# Shaping a nanobody against a CTR9-like protein

The target was the RNA polymerase-associated protein CTR9-like protein from Eumetazoa.

Target sequence: MGHCFVKLNKLDKARLAFERALELEPRCTGAMIGLAILELNAKKPDSIKLGVQLLSNAYTIDSSNPMVLNHLANHFFFKKDYSKVQHLALHAFHGTEVEAMQAESCYQLARAFHVQVD

Starting nanobody, numbered sequentially rather than by an antibody scheme: QVQLVETGGGLVQPGGSLRLSCTASGFPFLTYEMNWVRQAPGKGLEWLSGISGLRKRTYYVDSVKGRFTISRDNAKNTLYLQMNSLQPDDTAVYFCARADRIGRGNLSALDYWGQGTQVTVSS

Folding the sequences together gives this model.
Amino acid sequence: MGHCFVKLNKLDKARLAFERALELEPRCTGAMIGLAILELNAKKPDSIKLGVQLLSNAYTIDSSNPMVLNHLANHFFFKKDYSKVQHLALHAFHGTEVEAMQAESCYQLARAFHVQVD
Amino acid sequence: QVQLVETGGGLVQPGGSLRLSCTASGFPFLTYEMNWVRQAPGKGLEWLSGISGLRKRTYYVDSVKGRFTISRDNAKNTLYLQMNSLQPDDTAVYFCARADRIGRGNLSALDYWGQGTQVTVSS
Repeated sequence: MGHCFVKLNKLDKARLAFERALELEPRCTGAMIGLAILELNAKKPDSIKLGVQLLSNAYTIDSSNPMVLNHLANHFFFKKDYSKVQHLALHAFHGTEVEAMQAESCYQLARAFHVQVD
Repeated sequence: QVQLVETGGGLVQPGGSLRLSCTASGFPFLTYEMNWVRQAPGKGLEWLSGISGLRKRTYYVDSVKGRFTISRDNAKNTLYLQMNSLQPDDTAVYFCARADRIGRGNLSALDYWGQGTQVTVSS
């Protein structure tokens, strides 16, 4: 509770900085991904929509980015499009050697298969 | 690759209205400033309006303020221009254009252009 106000102020500053970066360089994939994560974590319908739009645009620039792929897989899991979850998560797994990213890809696959059993 | 396709032009009587559309593909439309520019017969290019991507901030040349409204649908990758109270001197080819940096009326910032759509205002 004590740092809730400070955390919210820093999130607003981070959002503005990502937006400013995209005004200066509309193809900045790092800023797209960073802003997308902030918007998805807000968990509001309009923010989720913007976050997915940003990820989709980042995908058109860098279709092999494991952060983009895993975040899109998570989105399609909640849309119940499990074939897209499998495709995106497998692409992310094979597109990185970073174990944390591979673990996230495996999580996406596992829960997609689990839900489809029941 | 980058494509911008304008539609919605045509013949209209003075005082009439038209809505132009520009469908964009081949680039991350969401983050780019988009612009409308026109070229009247025998004249140079005139920047009319621009709109930023994420915040959708709008800018207009003074001569069209209050008559023209720029907007965008980032889910459909489409740019719009609503033109009201059209007069014969609005007759021109209207172009959709993408800015590769902050333009705000600077034509040199516009790196990709559509083919244009003809608007003719005549009795």

All structures and outcomes here were computed, and none was checked by experiment.

## Trial 1: Threonine in place of Ser52

Ser52, in the binder's CDR2 loop, had no steady contact with the target. With threonine there, computed binding stayed about the same, and the starting design remained the reference, meaning the best design so far. Threonine also made no lasting contact, so its extra methyl group apparently went unused.

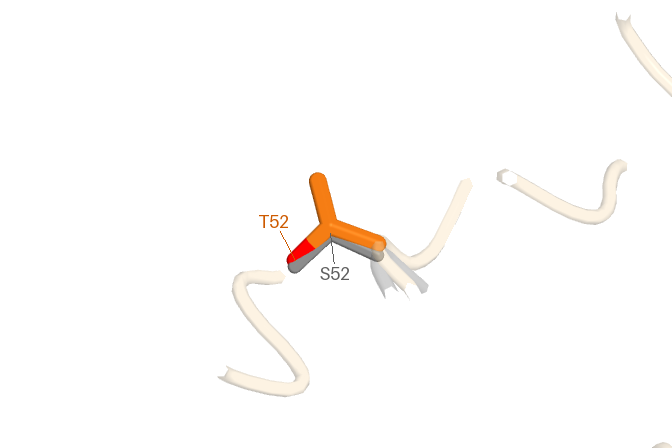
Threonine (orange) in place of binder Ser52 (gray), with no target residue (blue in these close-ups) near enough to draw. These views use one predicted model apiece and draw its polar contacts as dashes; a bond that most other predictions lack is treated as absent in the text.

## Trial 2: Leucine in place of Phe27

The binder's Phe27, in CDR1, had no regular partner on the target. Leucine made the modelled interaction stronger and became part of the reference. It found no partner either, while neighboring Pro28 stopped packing against target Met32, Asn57 and Ile61. The contacts did not explain the gain, though the smaller side chain may have let the loop settle differently.

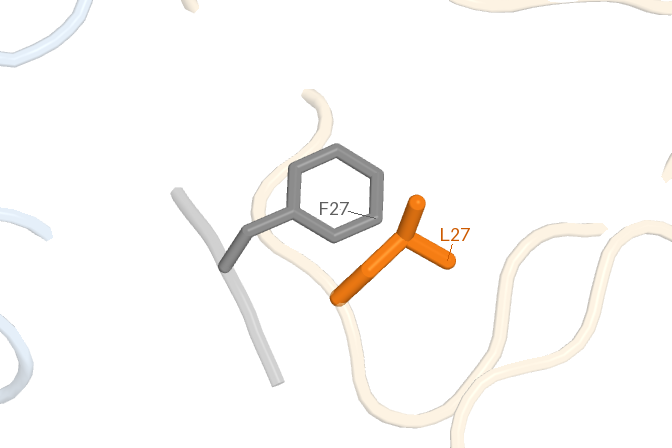
Leucine in place of binder Phe27, with no target residue close enough to show.

## Trial 3: Alanine in place of Ile102

In the binder's CDR3, Ile102 only grazed target Glu23 and Leu24. Computed binding was essentially unchanged with alanine, and the reference stood. Alanine brushed Glu23 alone, while binder Ser52 now packed against that glutamate. The bulk of isoleucine seemed to contribute little.

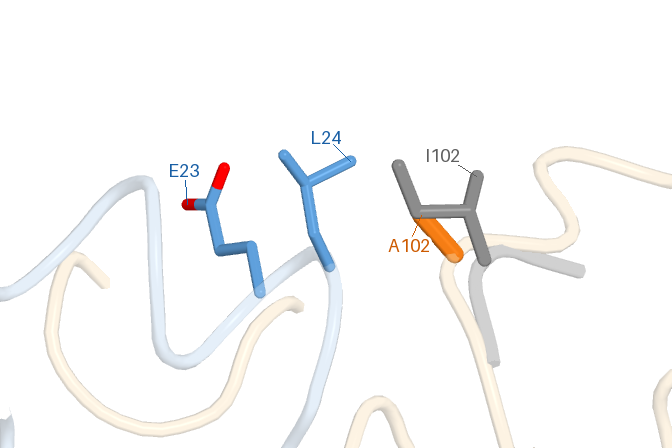
Alanine in place of binder Ile102, beside target Glu23 and Leu24.

## Trial 4: Proline in place of Thr58

Binder Thr58, in CDR2, did not consistently touch the target. Proline left the modelled interaction about as strong as before and was not kept. It too lacked steady contacts, and its restricted backbone was apparently tolerated here.

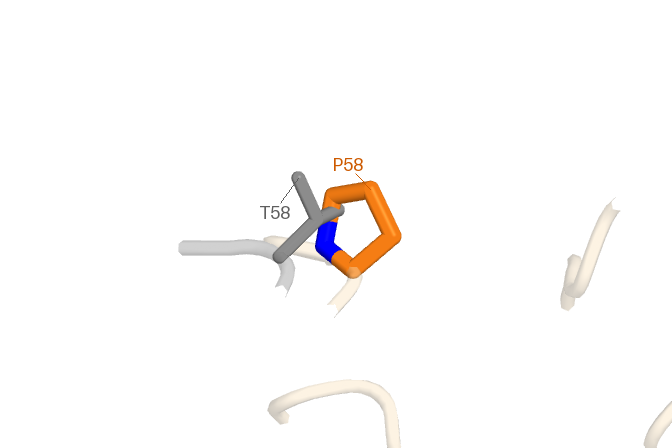
Proline in place of binder Thr58, with no target residue near enough to appear.

## Trial 5: Leucine in place of Thr31

Thr31, in the binder's CDR1, lay against target Leu22 and Pro26 and hydrogen-bonded to the backbone of Pro26. Computed binding went down sharply with leucine, which was discarded. The binder could no longer be placed with confidence. Leucine is larger and has no hydroxyl, so crowding and a lost hydrogen bond were both plausible causes.

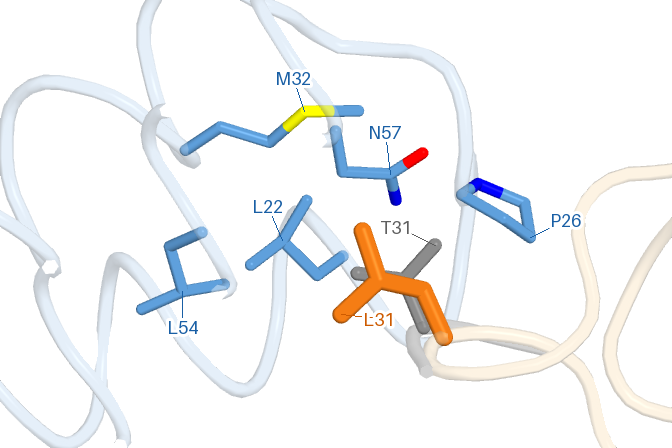
Leucine in place of binder Thr31, with target Leu22, Pro26, Met32, Leu54 and Asn57.

## Trial 6: Aspartate in place of Leu30

The binder's Leu30, also in CDR1, nestled against Leu50, Gln53, Leu54 and Asn57 on a target helix. With aspartate, the modelled interaction got much weaker, so leucine stayed. No reliable arrangement of the complex emerged. Burying a charge beside the target's leucines would probably have been costly, since a carboxylate prefers to stay in water.

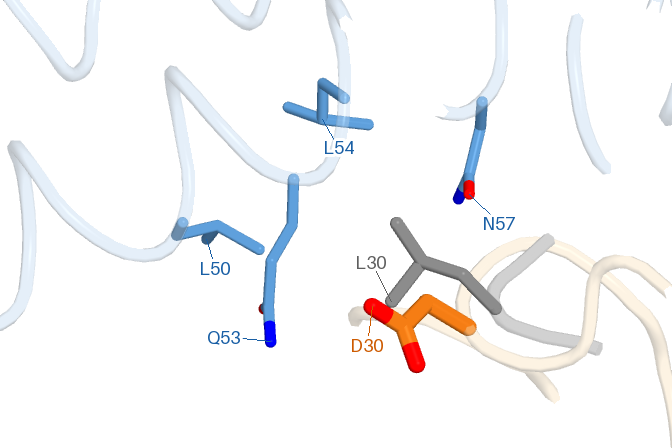
Aspartate in place of binder Leu30, with target Leu50, Gln53, Leu54 and Asn57.

## Trial 7: Histidine in place of Thr31

Binder Thr31 combined packing at target Leu22 and Pro26 with a hydrogen bond to the latter's backbone. Histidine sent computed binding far down and was dropped. The binder's position became too uncertain to assign contacts. Histidine can form hydrogen bonds, which suggested that polarity was not enough without threonine's compact shape.

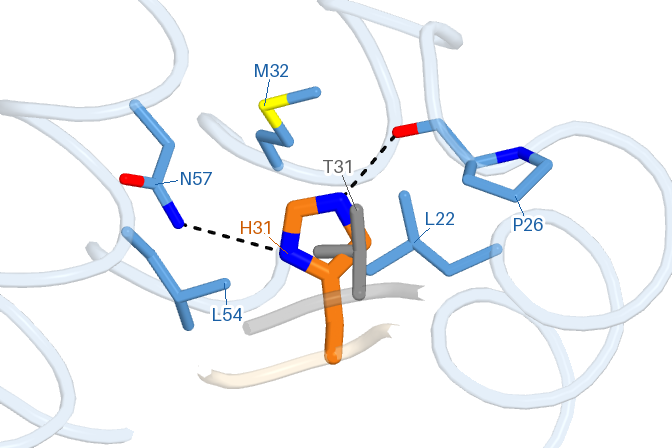
Histidine in place of binder Thr31, with target Leu22, Pro26, Met32, Leu54 and Asn57.

## Trial 8: Isoleucine in place of Arg104

Arg104, in the binder's CDR3, made glancing contact with target Glu23. The modelled interaction got weaker with isoleucine, and the reference kept arginine. Isoleucine had no persistent contact. Attraction between opposite charges needs no tight packing, so arginine may have helped simply by lying near the glutamate.

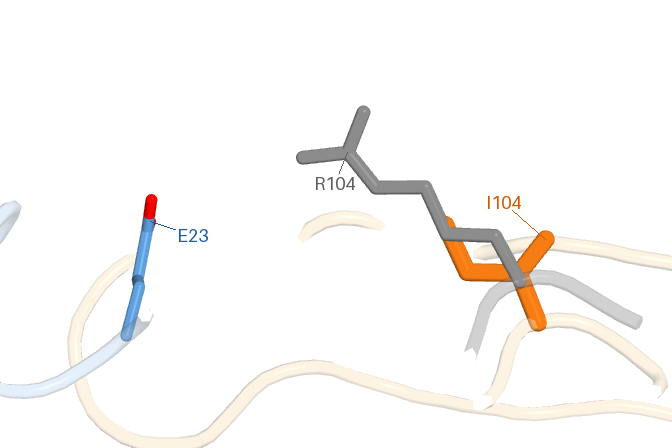
Isoleucine in place of binder Arg104, near target Glu23.

## Trial 9: Tyrosine in place of Leu30

Binder Leu30 rested on the target patch formed by Leu50, Gln53, Leu54 and Asn57. Under tyrosine, computed binding went down steeply, and the replacement was set aside. The prediction gave no trustworthy placement. The ring may have been too bulky; together with the aspartate result, this suggested a need for both moderate size and nonpolar character.

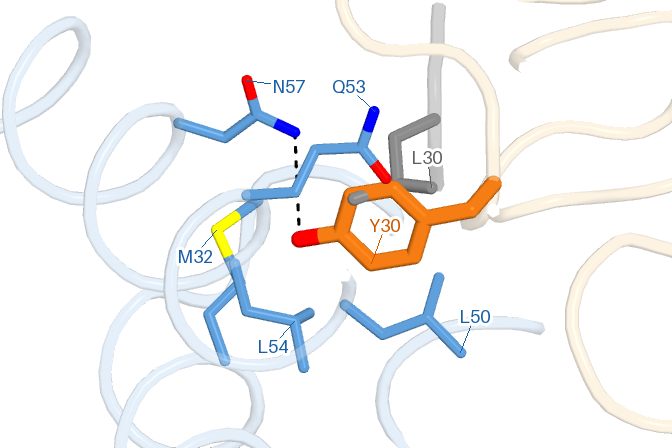
Tyrosine in place of binder Leu30, with target Met32, Leu50, Gln53, Leu54 and Asn57.

## Trial 10: Threonine in place of Ser52

In the reference, which now carried Leu27, binder Ser52 lightly touched target Glu23. Computed binding went up with threonine, and the replacement was carried forward. Thr52 packed against Glu23, plausibly helped by its added methyl group. The same replacement had been neutral in Trial 1, so Leu27 may have brought this position within reach of the target.

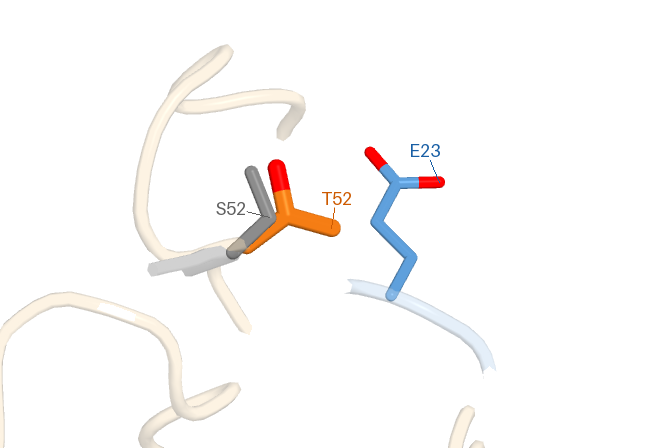
Threonine in place of binder Ser52, beside target Glu23.

## Trial 11: Glutamate in place of Tyr32

Tyr32, in the binder's CDR1, leaned on Pro26 in a target loop. Glutamate made the modelled interaction far weaker and was not adopted. No dependable bound structure remained to inspect. Aromatic rings often pack well against proline, and a flexible, charged side chain probably could not supply that surface.

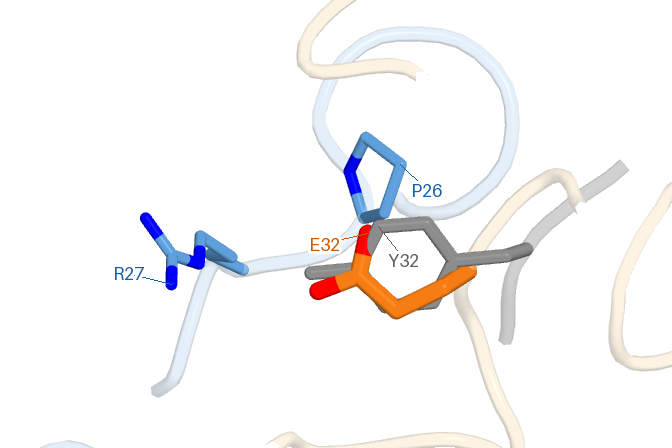
Glutamate in place of binder Tyr32, with target Pro26 and Arg27.

## Trial 12: Isoleucine in place of Tyr32

Binder Tyr32 had target Pro26 as its packing partner. With isoleucine, computed binding went down by a large margin, so tyrosine was retained. How the two proteins met was left uncertain. Since a nonpolar side chain failed as a charged one had, tyrosine's flat ring or its reach seemed to matter.

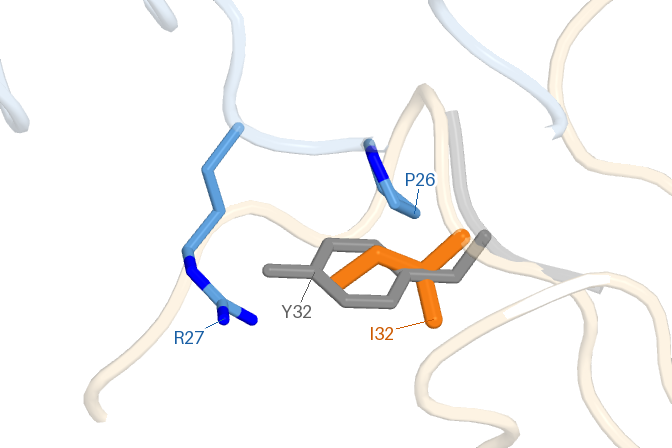
Isoleucine in place of binder Tyr32, with target Pro26 and Arg27.

## Trial 13: Leucine in place of Pro28

Pro28, in the binder's CDR1, only skimmed target Asn57 in the reference. The modelled interaction got stronger with leucine, which joined Leu27 and Thr52 in the new reference. Leu28 packed against target Asn57, Thr60 and Ile61. Its longer nonpolar side chain likely covered helix surface that proline had largely left since Trial 2.

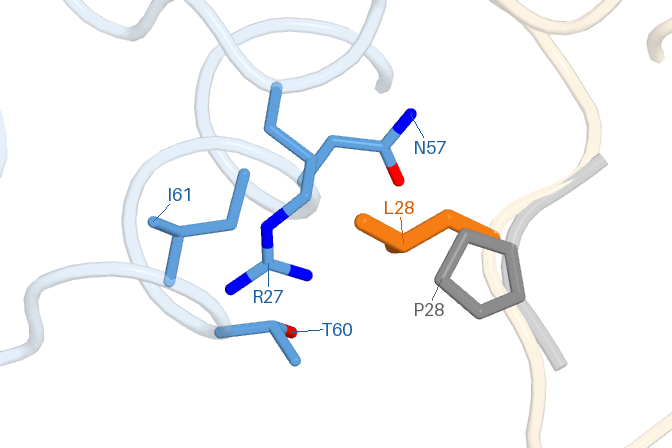
Leucine in place of binder Pro28, with target Arg27, Asn57, Thr60 and Ile61.

## Trial 14: Lysine in place of Arg57

The binder's Arg57, in CDR2, had marginal contact with target Glu23. Computed binding held about level with lysine, and the reference did not change. Lysine made no steady contact, so either the original touch mattered little or keeping the positive charge sufficed.

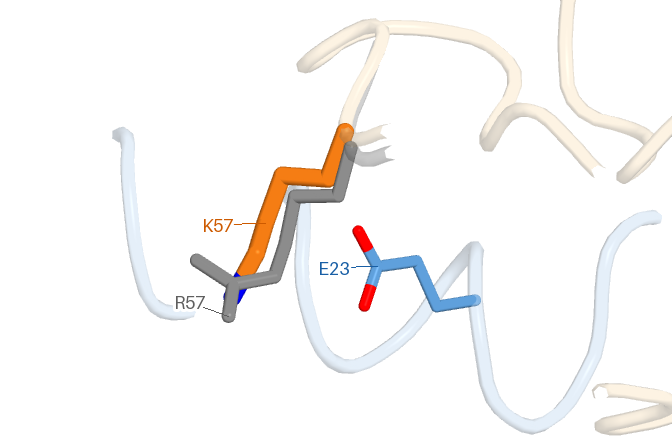
Lysine in place of binder Arg57, near target Glu23.

## Trial 15: Lysine in place of Thr52

Binder Thr52 sat against target Glu23. The modelled interaction became weaker with lysine, so threonine stayed. Lysine still packed against Glu23, and the contacts alone did not account for the loss. No salt bridge appeared despite the opposite charges, and a long, flexible chain may have fitted less well than a compact one.

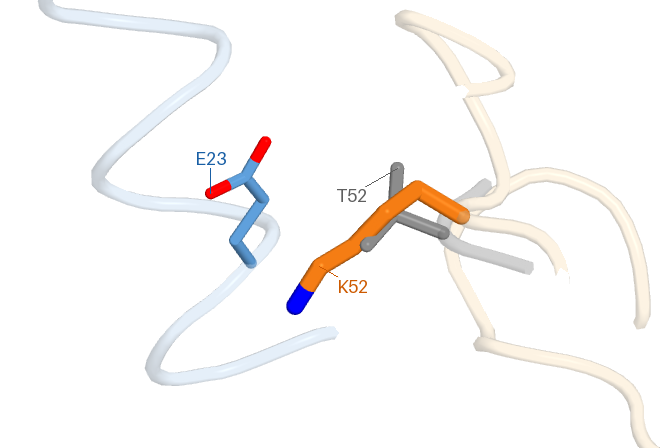
Lysine in place of binder Thr52, beside target Glu23.

## Trial 16: Alanine in place of Ile102

Binder Ile102 still made only faint contact with target Glu23 and Leu24. Alanine produced no clear change in computed binding and was not kept. It retained a light touch on Glu23, again suggesting that this position lay at the edge of the interface.

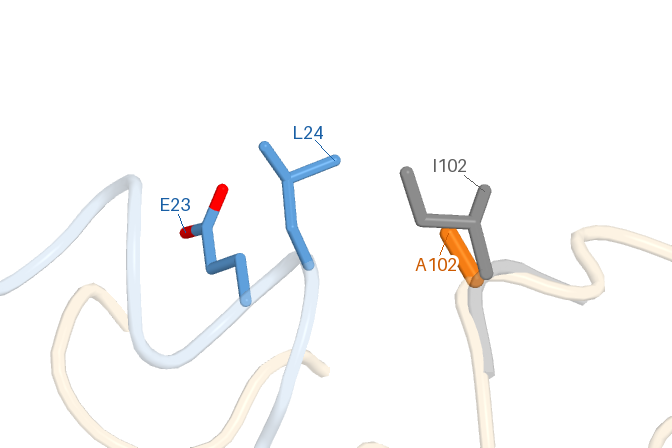
Alanine in place of binder Ile102, beside target Glu23 and Leu24.

## What the predictions favored

The best design came from Trial 13 and carried leucine in place of Phe27, leucine in place of Pro28 and threonine in place of Ser52. Its modelled interaction was far stronger than the starting design's, and its interface was predicted with moderate confidence.

Final nanobody: QVQLVETGGGLVQPGGSLRLSCTASGLLFLTYEMNWVRQAPGKGLEWLSGITGLRKRTYYVDSVKGRFTISRDNAKNTLYLQMNSLQPDDTAVYFCARADRIGRGNLSALDYWGQGTQVTVSS

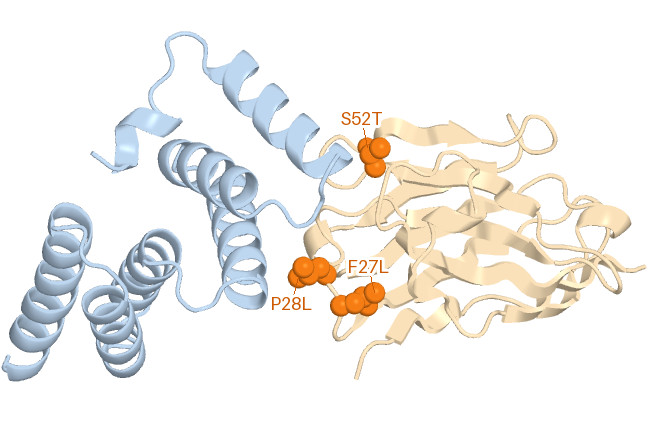
The final complex, with the target pale blue, the binder pale orange and the replaced side chains Leu27, Leu28 and Thr52 as orange spheres.

In the binder's CDR1, the predictions favored medium-sized nonpolar side chains along the target helix: Leu28 against Asn57, Thr60 and Ile61, and Leu30 against Leu50, Gln53 and Leu54. They also favored compact, hydroxyl-bearing Thr31, which met target Leu22 and Pro26 and hydrogen-bonded to the latter's backbone, and aromatic Tyr32 on the same proline. Leucine was preferred to phenylalanine at binder position 27, apparently for indirect reasons.

Near target Glu23, they favored threonine at binder position 52 and a positively charged arginine at 104. Binder Leu54 packed against target Glu19 and Leu22, binder Arg55 lay against target Leu16 and Glu19, and framework Asn74 made a backbone hydrogen bond to target Gln53. These three binder positions were never varied, so their preferences remained unknown.

The replacements to avoid, according to the predictions, were above all aspartate or tyrosine at binder position 30, larger side chains at 31 and loss of the ring at 32. Lysine at 52 and isoleucine at 104 also lowered computed binding, though less severely.